A site that mixes charged side chains with proline, leucine and exposed backbone asks a binder to satisfy polar groups and cover nonpolar surface at once. The target, a tRNA-binding protein from the Terrabacteria group, presented such a site, mostly on loops and arginine-rich strands. Variants of an antibody Fv were ranked against it, each made from and compared with the best design so far, called the template. All structures were predicted and all outcomes came from comparing their computed interface scores; nothing was measured.

Target sequence: MGATSEDFQRLDIRVGKIVEVGELAQARKPSYRLTIDFGPLGRRRSVAAAKTNYGRDDLLNRQVVCVFNLPPRRVAGVLSEVLVLAATEADGTLRLLRPDTEAELGSQIT

Starting Fv: VH: QVQLVQSGAEVKKPGASVKVSCKAFGYTSFKAIMHWVRQAPGQGLEWVGWIFISIGVTRYAQKFQGRVTMTRDTSISTAYMELSRLRSDDTAVYYCARQEYVKGKLTISWGQGTMVTVSS VL: DIQMTQSPSSVSASVGDRVTIACQASQYIDGTINWYQQRPGKAPQLLIYANSKLASGVPSRFSGSGSGTDFTLTINSLQPEDFATYYCQQYRDHPYTFGGGTKLEIK

Predicted starting complex, target first:
């Protein structure tokens, strides 16, 4: 029933930086289309329901923590390739995760 | 420290398919990305696509979309690239290249290449 | 697609020379560029990644620099083993296109 350390090791969790923020008007929740830079691993697209408490300026160039190896999902016509990790508060507000201090892009979370 | 050994040369007729294998030896990680790159005789490098080893997700260059399929079998540490409806301009050496980014270091290990010749 | 234009297509040089190889992207890629060396009859090998970082085991006579769309690979004090073909590759957007290559020949 509980997760094992092997379960955790199967997740590829990496630091990225948001380099593009676009609108996603068709999404059910207020969301952004994100392009995230993972350094030597290149860029990935994601969709995050962060619009309620983040503006574009809050997100651009922000480091985030992502699960890098999940199957892509199509959200409102956009392919979401990585999952941006966030704490979810009782009212659904997302609080994005990032390294305590700036980390090298593509660094693995262990 | 990772070595990649590819399957042997292939001679094919137009319209056929070819499947090239790439077996990894030594320490390997699920979290690697396997790229496939080809090089026509006397010409430069062309990126074909990649496969994410851990989950089998692929991305192909548009010119190959619909003709290329990349797969892997993690139980035998082997990746595959299959190219169908071969044409004479598919004649090239096909390389696998295994990309890992660990501890702030990018490594790319290359297979020896597989010559695929398409001729009538 | 982002096109990568490499120049020169070939260069002749002597052991001990300094050589620069240029690569220009058709769109802004900033530092999302790798450099590879390919010796005759061999697979390519990574030299430089992320514009300026040396791959493991690569001698410090190799360096990468540039920004935006204009990038260079510099080889200081050429050695006999450096005579090969060099490729740049962008990885900003798919497909991850290569430059046309620069063949470095012994004079």
């Amino acid at each position: 029933m509980g997760a094992t350390s092997e379960d955790f090791q199967r997740l590829d969790i990496r630091v990225g930086k948001i380099v593009e923020v676009g609108e996603l008007a068709q999404a059910r929740k207020p969301s952004y289309r994100l392009t995230i830079d993972f350094g030597p691993l290149g860029r990935r697209r994601s969709v995050a329901a962060a619009k309620t408490n983040y503006g574009r300026d809050d997100l651009l160039n922000r480091q985030v923590v992502c699960v890098f190896n999940l199957p892509p999902r199509r959200v409102a016509g956009v392919l979401s390739e990585v999952l941006v990790l966030a704490a979810t508060e009782a009212d659904g507000t997302l609080r994005l995760l990032r390294p305590d201090t700036e980390a090298e892009l593509g660094s693995q979370i262990t | 420290q990772v070595q990649l050994v590819q399957s042997g040369a292939e001679v094919k007729k137009p319209g056929a398919s070819v499947k090239v294998s790439c077996k990894a030896f030594g320490y390997t990680s699920f979290k690697a990305i396997m790229h496939w790159v080809r090089q026509a005789p006397g010409q430069g490098l062309e990126w074909v696509g990649w496969i994410f080893i851990s989950i089998g997700v692929t991305r192909y260059a548009q010119k190959f979309q619909g003709r290329v399929t990349m797969t892997r079998d993690t139980s035998i540490s082997t990746a595959y690239m299959e190219l169908s409806r071969l044409r004479s301009d598919d004649t090239a050496v096909y390389y696998c290249a295994r990309q890992e980014y660990v501890k702030g270091k990018l490594t790319i290990s290359w297979g020896q290449g597989t010559m695929v010749t398409v001729s009538s | 697609d982002i096109q990568m234009t490499q120049s020169p297509s070939s260069v002749s040089a002597s052991v001990g020379d300094r050589v620069t190889i240029a690569c220009q992207a058709s769109q802004y890629i900033d530092g999302t560029i790798n450099w590879y060396q390919q010796r005759p009859g061999k697979a390519p090998q990574l030299l430089i990644y992320a514009n300026s970082k040396l791959a493991s085991g690569v001698p410090s006579r190799f360096s990468g620099s540039g920004s935006g769309t204009d990038f260079t690979l510099t080889i200081n004090s050429l050695q006999p083993e450096d005579f090969a073909t060099y490729y740049c590759q962008q990885y900003r957007d798919h497909p991850y296109t290569f430059g046309g290559g620069t063949k470095l020949e012994i004079k």

Numbering is sequential along each chain. Binder residues are labelled heavy or light, and unlabelled residues belong to the target.

Trial 1, heavy Y101I, was far inferior by the score. In CDR-H3, the tyrosine had lain against Pro40, Leu41 and Gly106, hydrogen-bonded to the Leu105 backbone, and bonded through its own backbone to Arg14. Isoleucine kept only the contacts with Pro40 and Leu41, suggesting that a short, branched side chain could not span this surface.

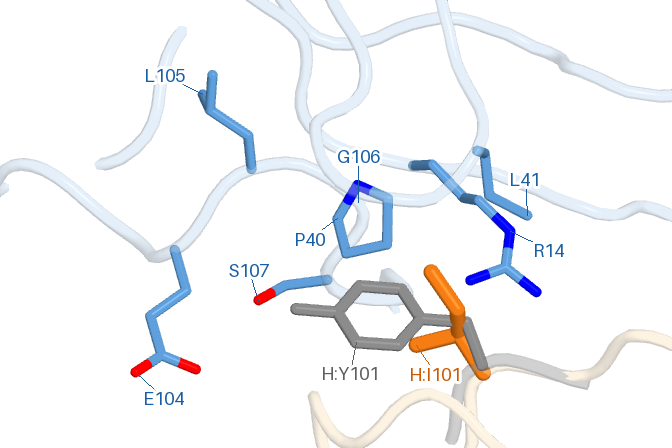
Heavy Y101I near Arg14, Pro40, Leu41 and Leu105, with the old side chain gray, the new one orange and target residues blue. Each close-up shows one of several predicted models, with close polar atoms joined by dashes; the discussion ignores those that don't recur across predictions.

Trial 2 combined heavy F52L, I55V and V57I with light R92E and scored far below the template. The original CDR-H2 residues had covered Phe68, Asn69, Leu70 and Pro72, while light Arg92 rested against Arg43. The variant could not be placed reliably, so its contacts offered no explanation.

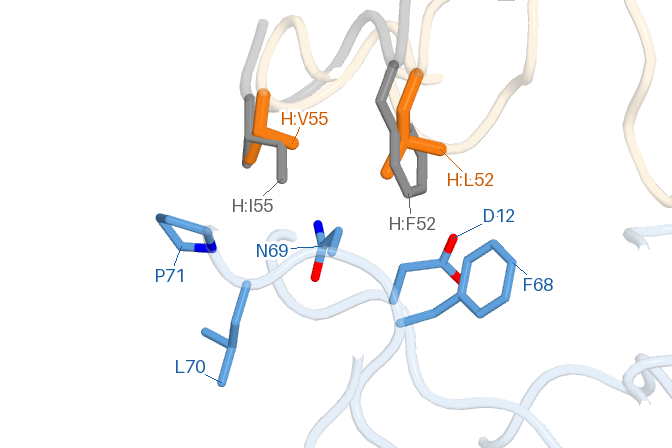
Heavy F52L and I55V beside Phe68, Asn69 and Leu70.

Heavy Y101G and G104K, in trial 3, were also far inferior. No dependable binding geometry emerged. Losing the tyrosine ring was a plausible cause given trial 1, although the lysine, replacing a glycine that had grazed Glu104, may have contributed.

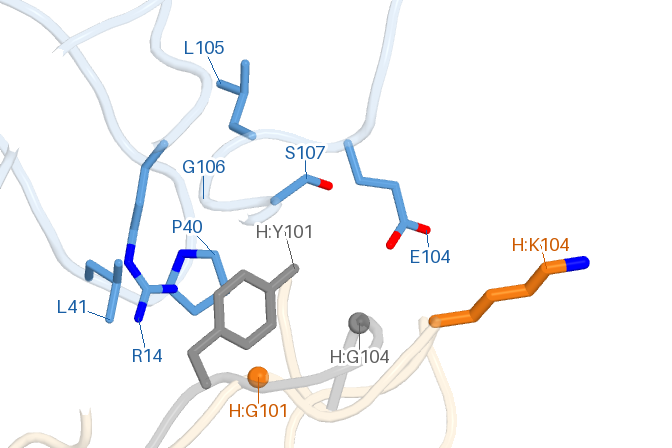
Heavy Y101G and G104K near Pro40, Leu41 and Glu104.

In trial 4, heavy F30I with I55T was superior by the score and became the template. Heavy Thr55 gave up the isoleucine's contact with Leu70 but stayed against Asn69 and added a hydrogen bond to its backbone. Heavy Ile30 brushed Gln9, where phenylalanine had made no consistent contact. A small hydroxyl side chain probably suited the exposed loop backbone, but neither mutation was tested alone.

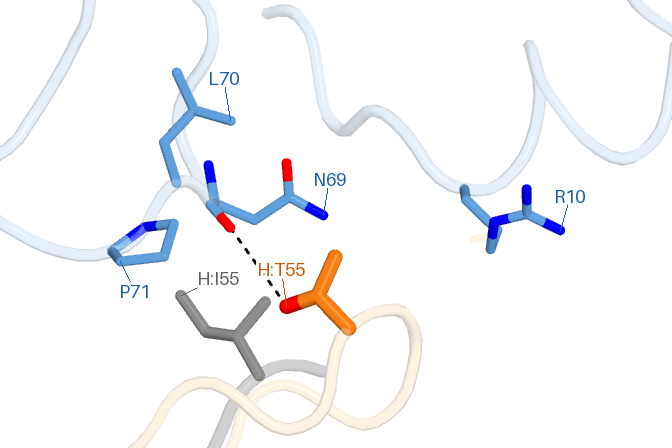
Heavy I55T beside Asn69 and Leu70.

Light Y96R made trial 5 far inferior to this template. The tyrosine had hydrogen-bonded to Arg44. The variant's placement was uncertain, but arginine would presumably have set one positive charge against another.

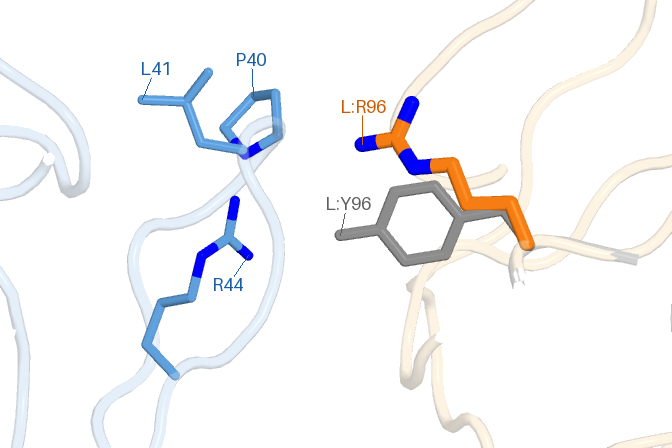
Light Y96R, overlaid on the template's pose, near Pro40, Leu41 and Arg44.

Trial 6 introduced light T32F, which proved superior and was carried forward. Threonine at this CDR-L1 position had no stable contact, whereas phenylalanine lay against Asp37, Gly42 and Arg43. Light Arg92 also gained a hydrogen bond from its backbone to Arg43. The larger ring apparently bridged a gap to the target strands.

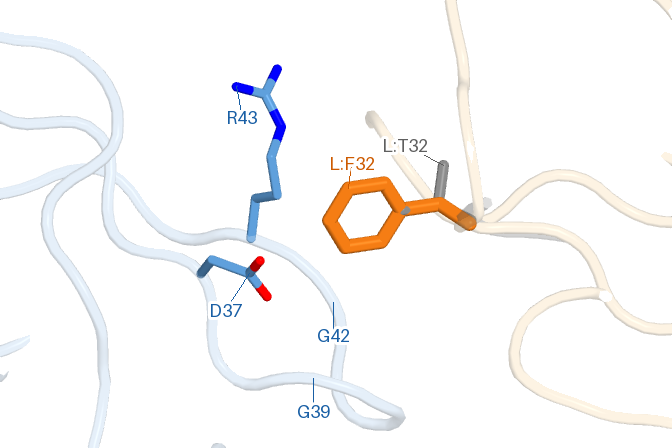
Light T32F beside Asp37, Gly42 and Arg43.

Trial 7, carrying heavy R59S and Y101I with light R92K and Y96G, was far inferior by the score. Salt bridges disappeared between heavy Arg59 and Glu81, light Arg92 and Glu20, and the unmutated light Lys53 and Glu104. The hydrogen bond from light Tyr96 to Arg44 went too, and heavy Ile101 again reached only Pro40 and Leu41. That isoleucine had been very costly alone, so the share of the other mutations was unclear.

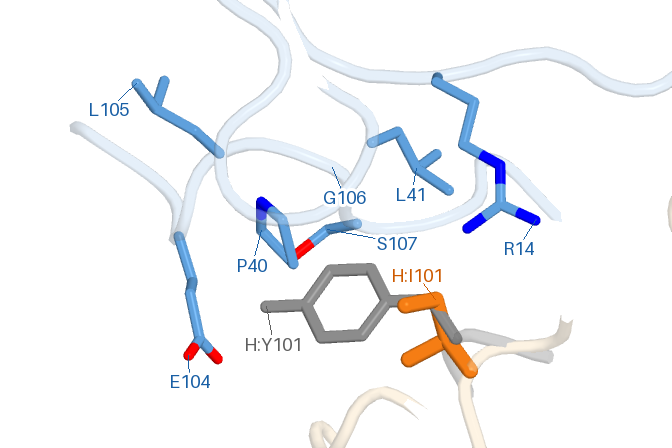
Heavy Y101I near Arg14, Pro40, Leu41 and Glu104.

Heavy V57E and R59E joined light Y91W and R92E in trial 8, with a far inferior result. In the template, heavy Val57 had touched Leu70 and Pro71, and light Tyr91 had covered Pro40 and Gly42. The new complex was too uncertain to interpret, but both replaced arginines had paired with target glutamates, so reversing their charges may have turned attraction into repulsion.

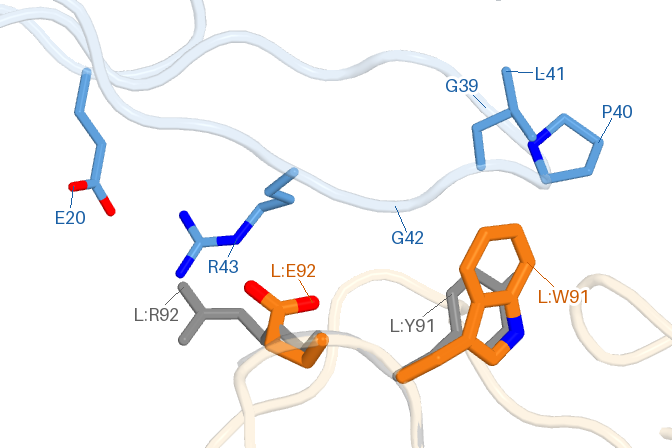
Light Y91W and R92E, overlaid on the template's pose, near Glu20, Pro40 and Arg43.

Trial 9 tested heavy I33V, W50F and L106I with light R92N and ranked far below the template. The asparagine lost the arginine's contacts with Glu20 and Arg43. Marginal contacts from heavy positions 33 and 50 vanished, though heavy Ile106 still met Pro40. Elsewhere, Glu104 lost its bonds to heavy Tyr101 and light Lys53, and light Phe32 left Asp37. New bonds from heavy Ser54 to the Arg10 backbone and from light Asp30 to Arg43 evidently did not compensate.

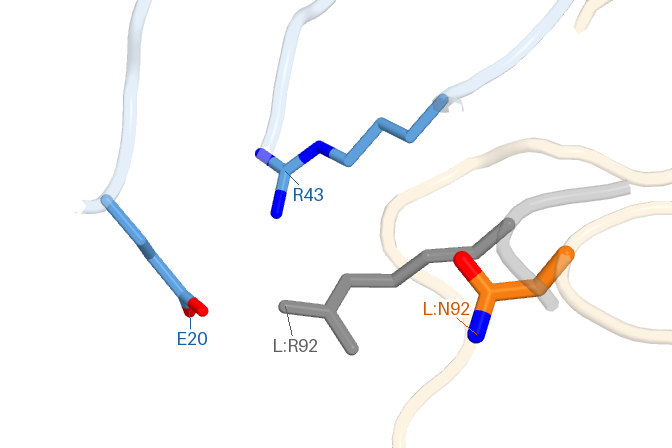
Light R92N with Glu20 and Arg43.

For trial 10, heavy F52H and T55M with light F32V and R92K, the score was far inferior. Histidine traded contact with Phe68 for a hydrogen bond to Asp12, and methionine lacked threonine's bond to the Asn69 backbone. Valine lost the ring contacts gained in trial 6, lysine only skimmed Arg43, and light Asp93 lost its salt bridge to that residue. Both chains therefore seemed to have given up useful contacts.

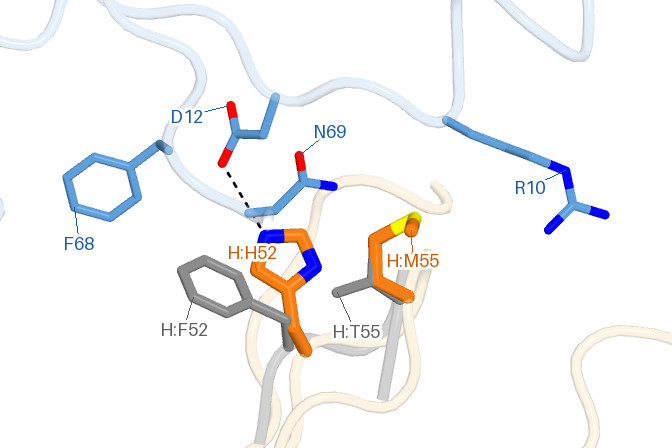
Heavy F52H and T55M beside Asp12, Phe68 and Asn69.

Heavy K31N and S54A, paired in trial 11, were far inferior as well. The lysine had lain along Gln9 and Asp12 and bonded to the Leu11 backbone, while the serine had bonded to Asn69. A shorter reach and a missing hydroxyl might have broken these links, but no trustworthy pose was available to show it.

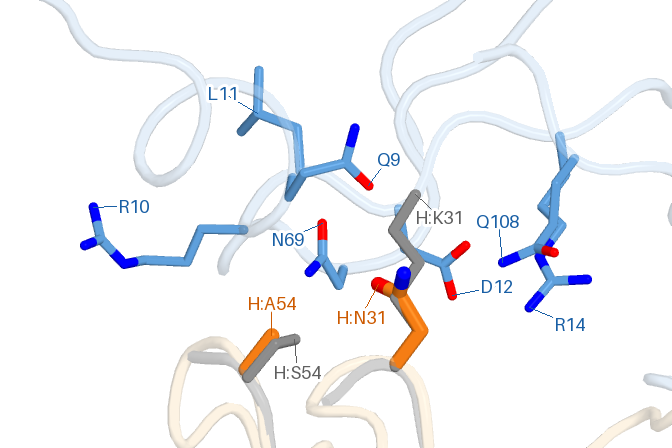
Heavy K31N and S54A, overlaid on the template's pose, near Gln9, Leu11, Asp12 and Asn69.

Trial 12 brought together heavy I33T and V102S with light F32Y and R92F. It was superior by the score, and all four mutations entered the template. Heavy Ser102 hydrogen-bonded to Gln108, which valine had scarcely reached, and light Tyr32 added a hydrogen bond to Asp37 while staying against Arg43. Light Phe92 gave up the Glu20 salt bridge but kept the packing and backbone bond to Arg43, now without an adjacent like charge. Heavy Thr33 made no lasting contact. The new bonds and reduced repulsion could each have helped, but their effects were not separated.

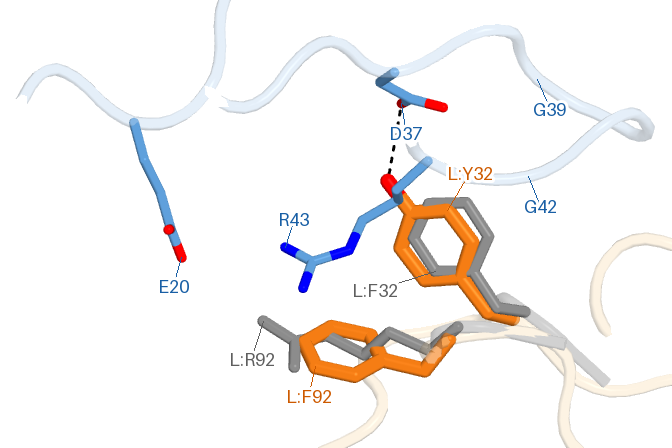
Light F32Y and R92F near Glu20, Asp37 and Arg43.

With heavy Y101W and S102D, trial 13 was comparable by the score, and the template was retained. Tryptophan preserved the tyrosine's contacts, adding packing against Glu104 and a bond to the Leu105 backbone. Aspartate kept the bond to Gln108. Another large aromatic thus appeared acceptable, at least in this pairing, although the extra contacts brought no net gain.

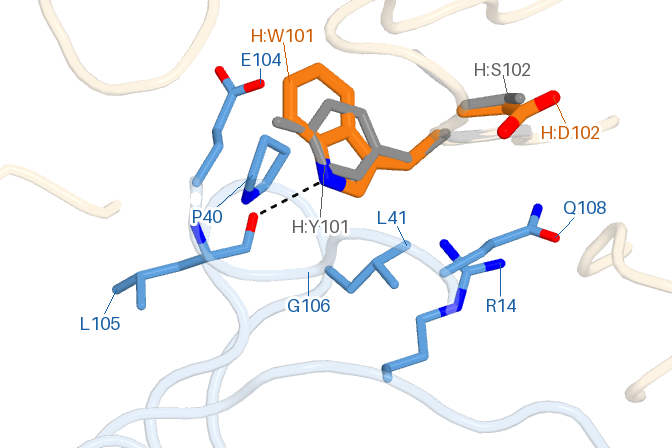
Heavy Y101W and S102D near Pro40, Glu104, Leu105 and Gln108.

The single mutation in trial 14, heavy Q99F, was inferior. Glutamine had only lightly touched Pro40 and Leu41, but phenylalanine found no steady partner, and heavy Leu106 lost its contact with Pro40. The bulky ring may have disturbed the arrangement of CDR-H3.

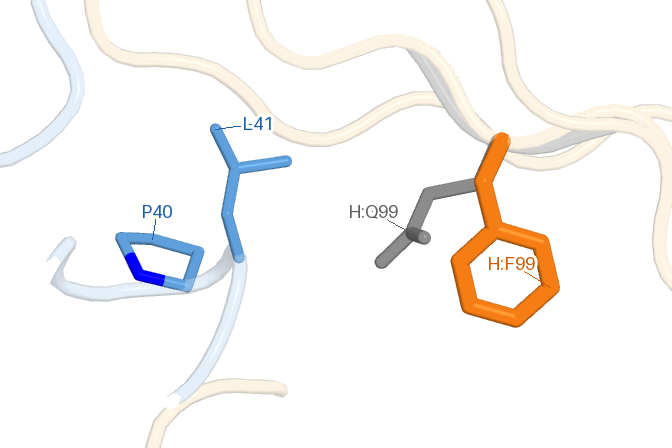
Heavy Q99F near Pro40 and Leu41.

Trial 15, heavy F52Y with light F92Y, came out far inferior. The tyrosines kept their ring contacts and added hydrogen bonds to Asp12 and Arg43, respectively. However, heavy Thr55 lost its bond to the Asn69 backbone, heavy Lys31 left Gln9, and heavy Val57 shifted from Pro71 to Pro72. Accommodating one or both hydroxyls may have displaced more valuable interactions.

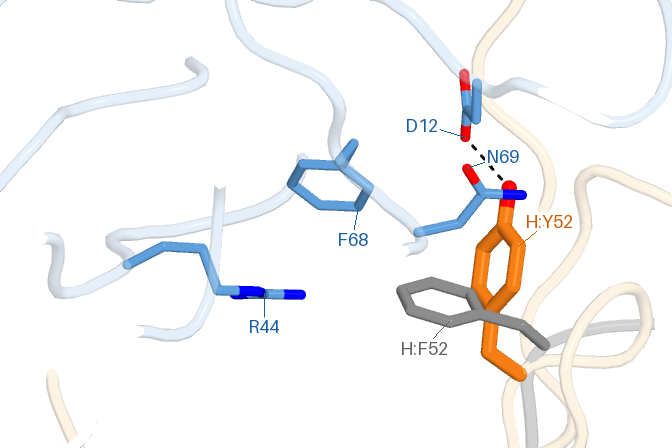
Heavy F52Y beside Asp12, Phe68 and Asn69.

In trial 16, heavy S54T, V57G and G104I with light F92N were far inferior by the score. Threonine kept the Asn69 bond and engaged Arg10, which heavy Ile30 no longer touched, and isoleucine reached Glu104. Meanwhile, glycine retained little contact with Pro71, and asparagine lost the backbone bond and most of the packing against Arg43. These losses presumably outweighed the gains.

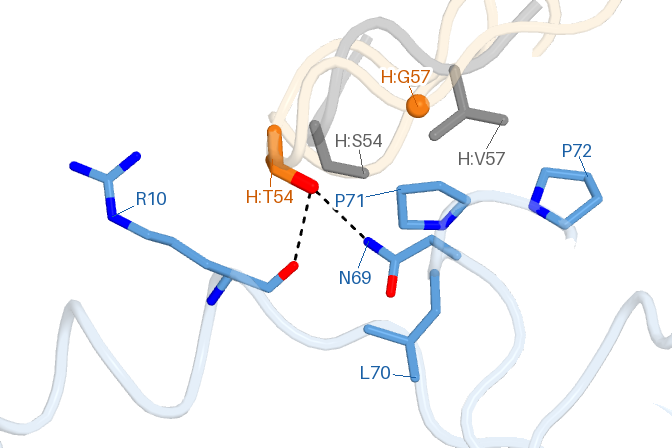
Heavy S54T and V57G near Arg10, Asn69 and Pro71.

The best design overall was that of trial 12, which had a confidently predicted interface and was far superior to the start by the score. It carried heavy F30I, I33T, I55T and V102S, with light T32Y and R92F.

Final Fv: VH: QVQLVQSGAEVKKPGASVKVSCKAFGYTSIKATMHWVRQAPGQGLEWVGWIFISTGVTRYAQKFQGRVTMTRDTSISTAYMELSRLRSDDTAVYYCARQEYSKGKLTISWGQGTMVTVSS VL: DIQMTQSPSSVSASVGDRVTIACQASQYIDGYINWYQQRPGKAPQLLIYANSKLASGVPSRFSGSGSGTDFTLTINSLQPEDFATYYCQQYFDHPYTFGGGTKLEIK

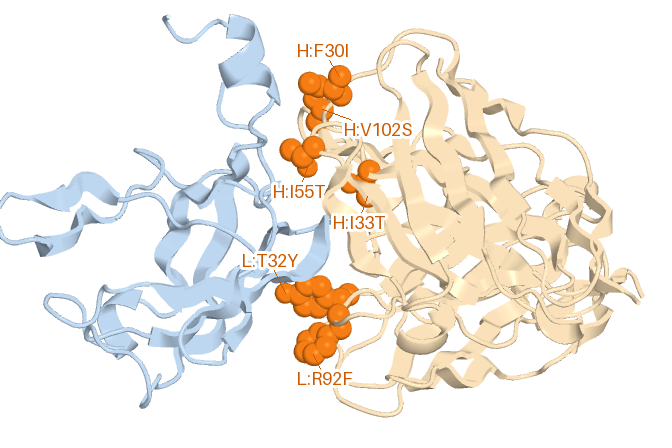
The final complex, with the target pale blue, the binder pale orange and side chains that differ from the start as orange spheres.

Taken together, the predictions favored aromatic rings over the target segment from Asp37 to Arg44. Single mutations gave the firmest evidence, supporting a large aromatic at heavy 101 across Pro40, Leu41 and Gly106, a ring at light 32 against Asp37 and Arg43, and tyrosine over arginine at light 96, facing Arg44. Heavy Leu106, light Tyr49 and light Tyr91 completed the cover of Pro40, and light Phe92 offered Arg43 an uncharged face.

On the less direct evidence of combined mutations, the predictions also favored small hydrogen-bonding side chains at heavy 54 and 55 for Asn69 and at heavy 102 for Gln108. These accompanied heavy Phe52 on Phe68, heavy Val57 on Pro71, heavy Lys31 at the Leu11 backbone and heavy Arg59 opposite Glu81. Disfavored variants had small or aliphatic residues at heavy 101, phenylalanine at heavy 99, a polar ring at heavy 52, or acidic residues facing target glutamates, though the latter two occurred only alongside other mutations. Added hydrogen bonds accompanied better predicted binding when the surrounding contacts largely survived.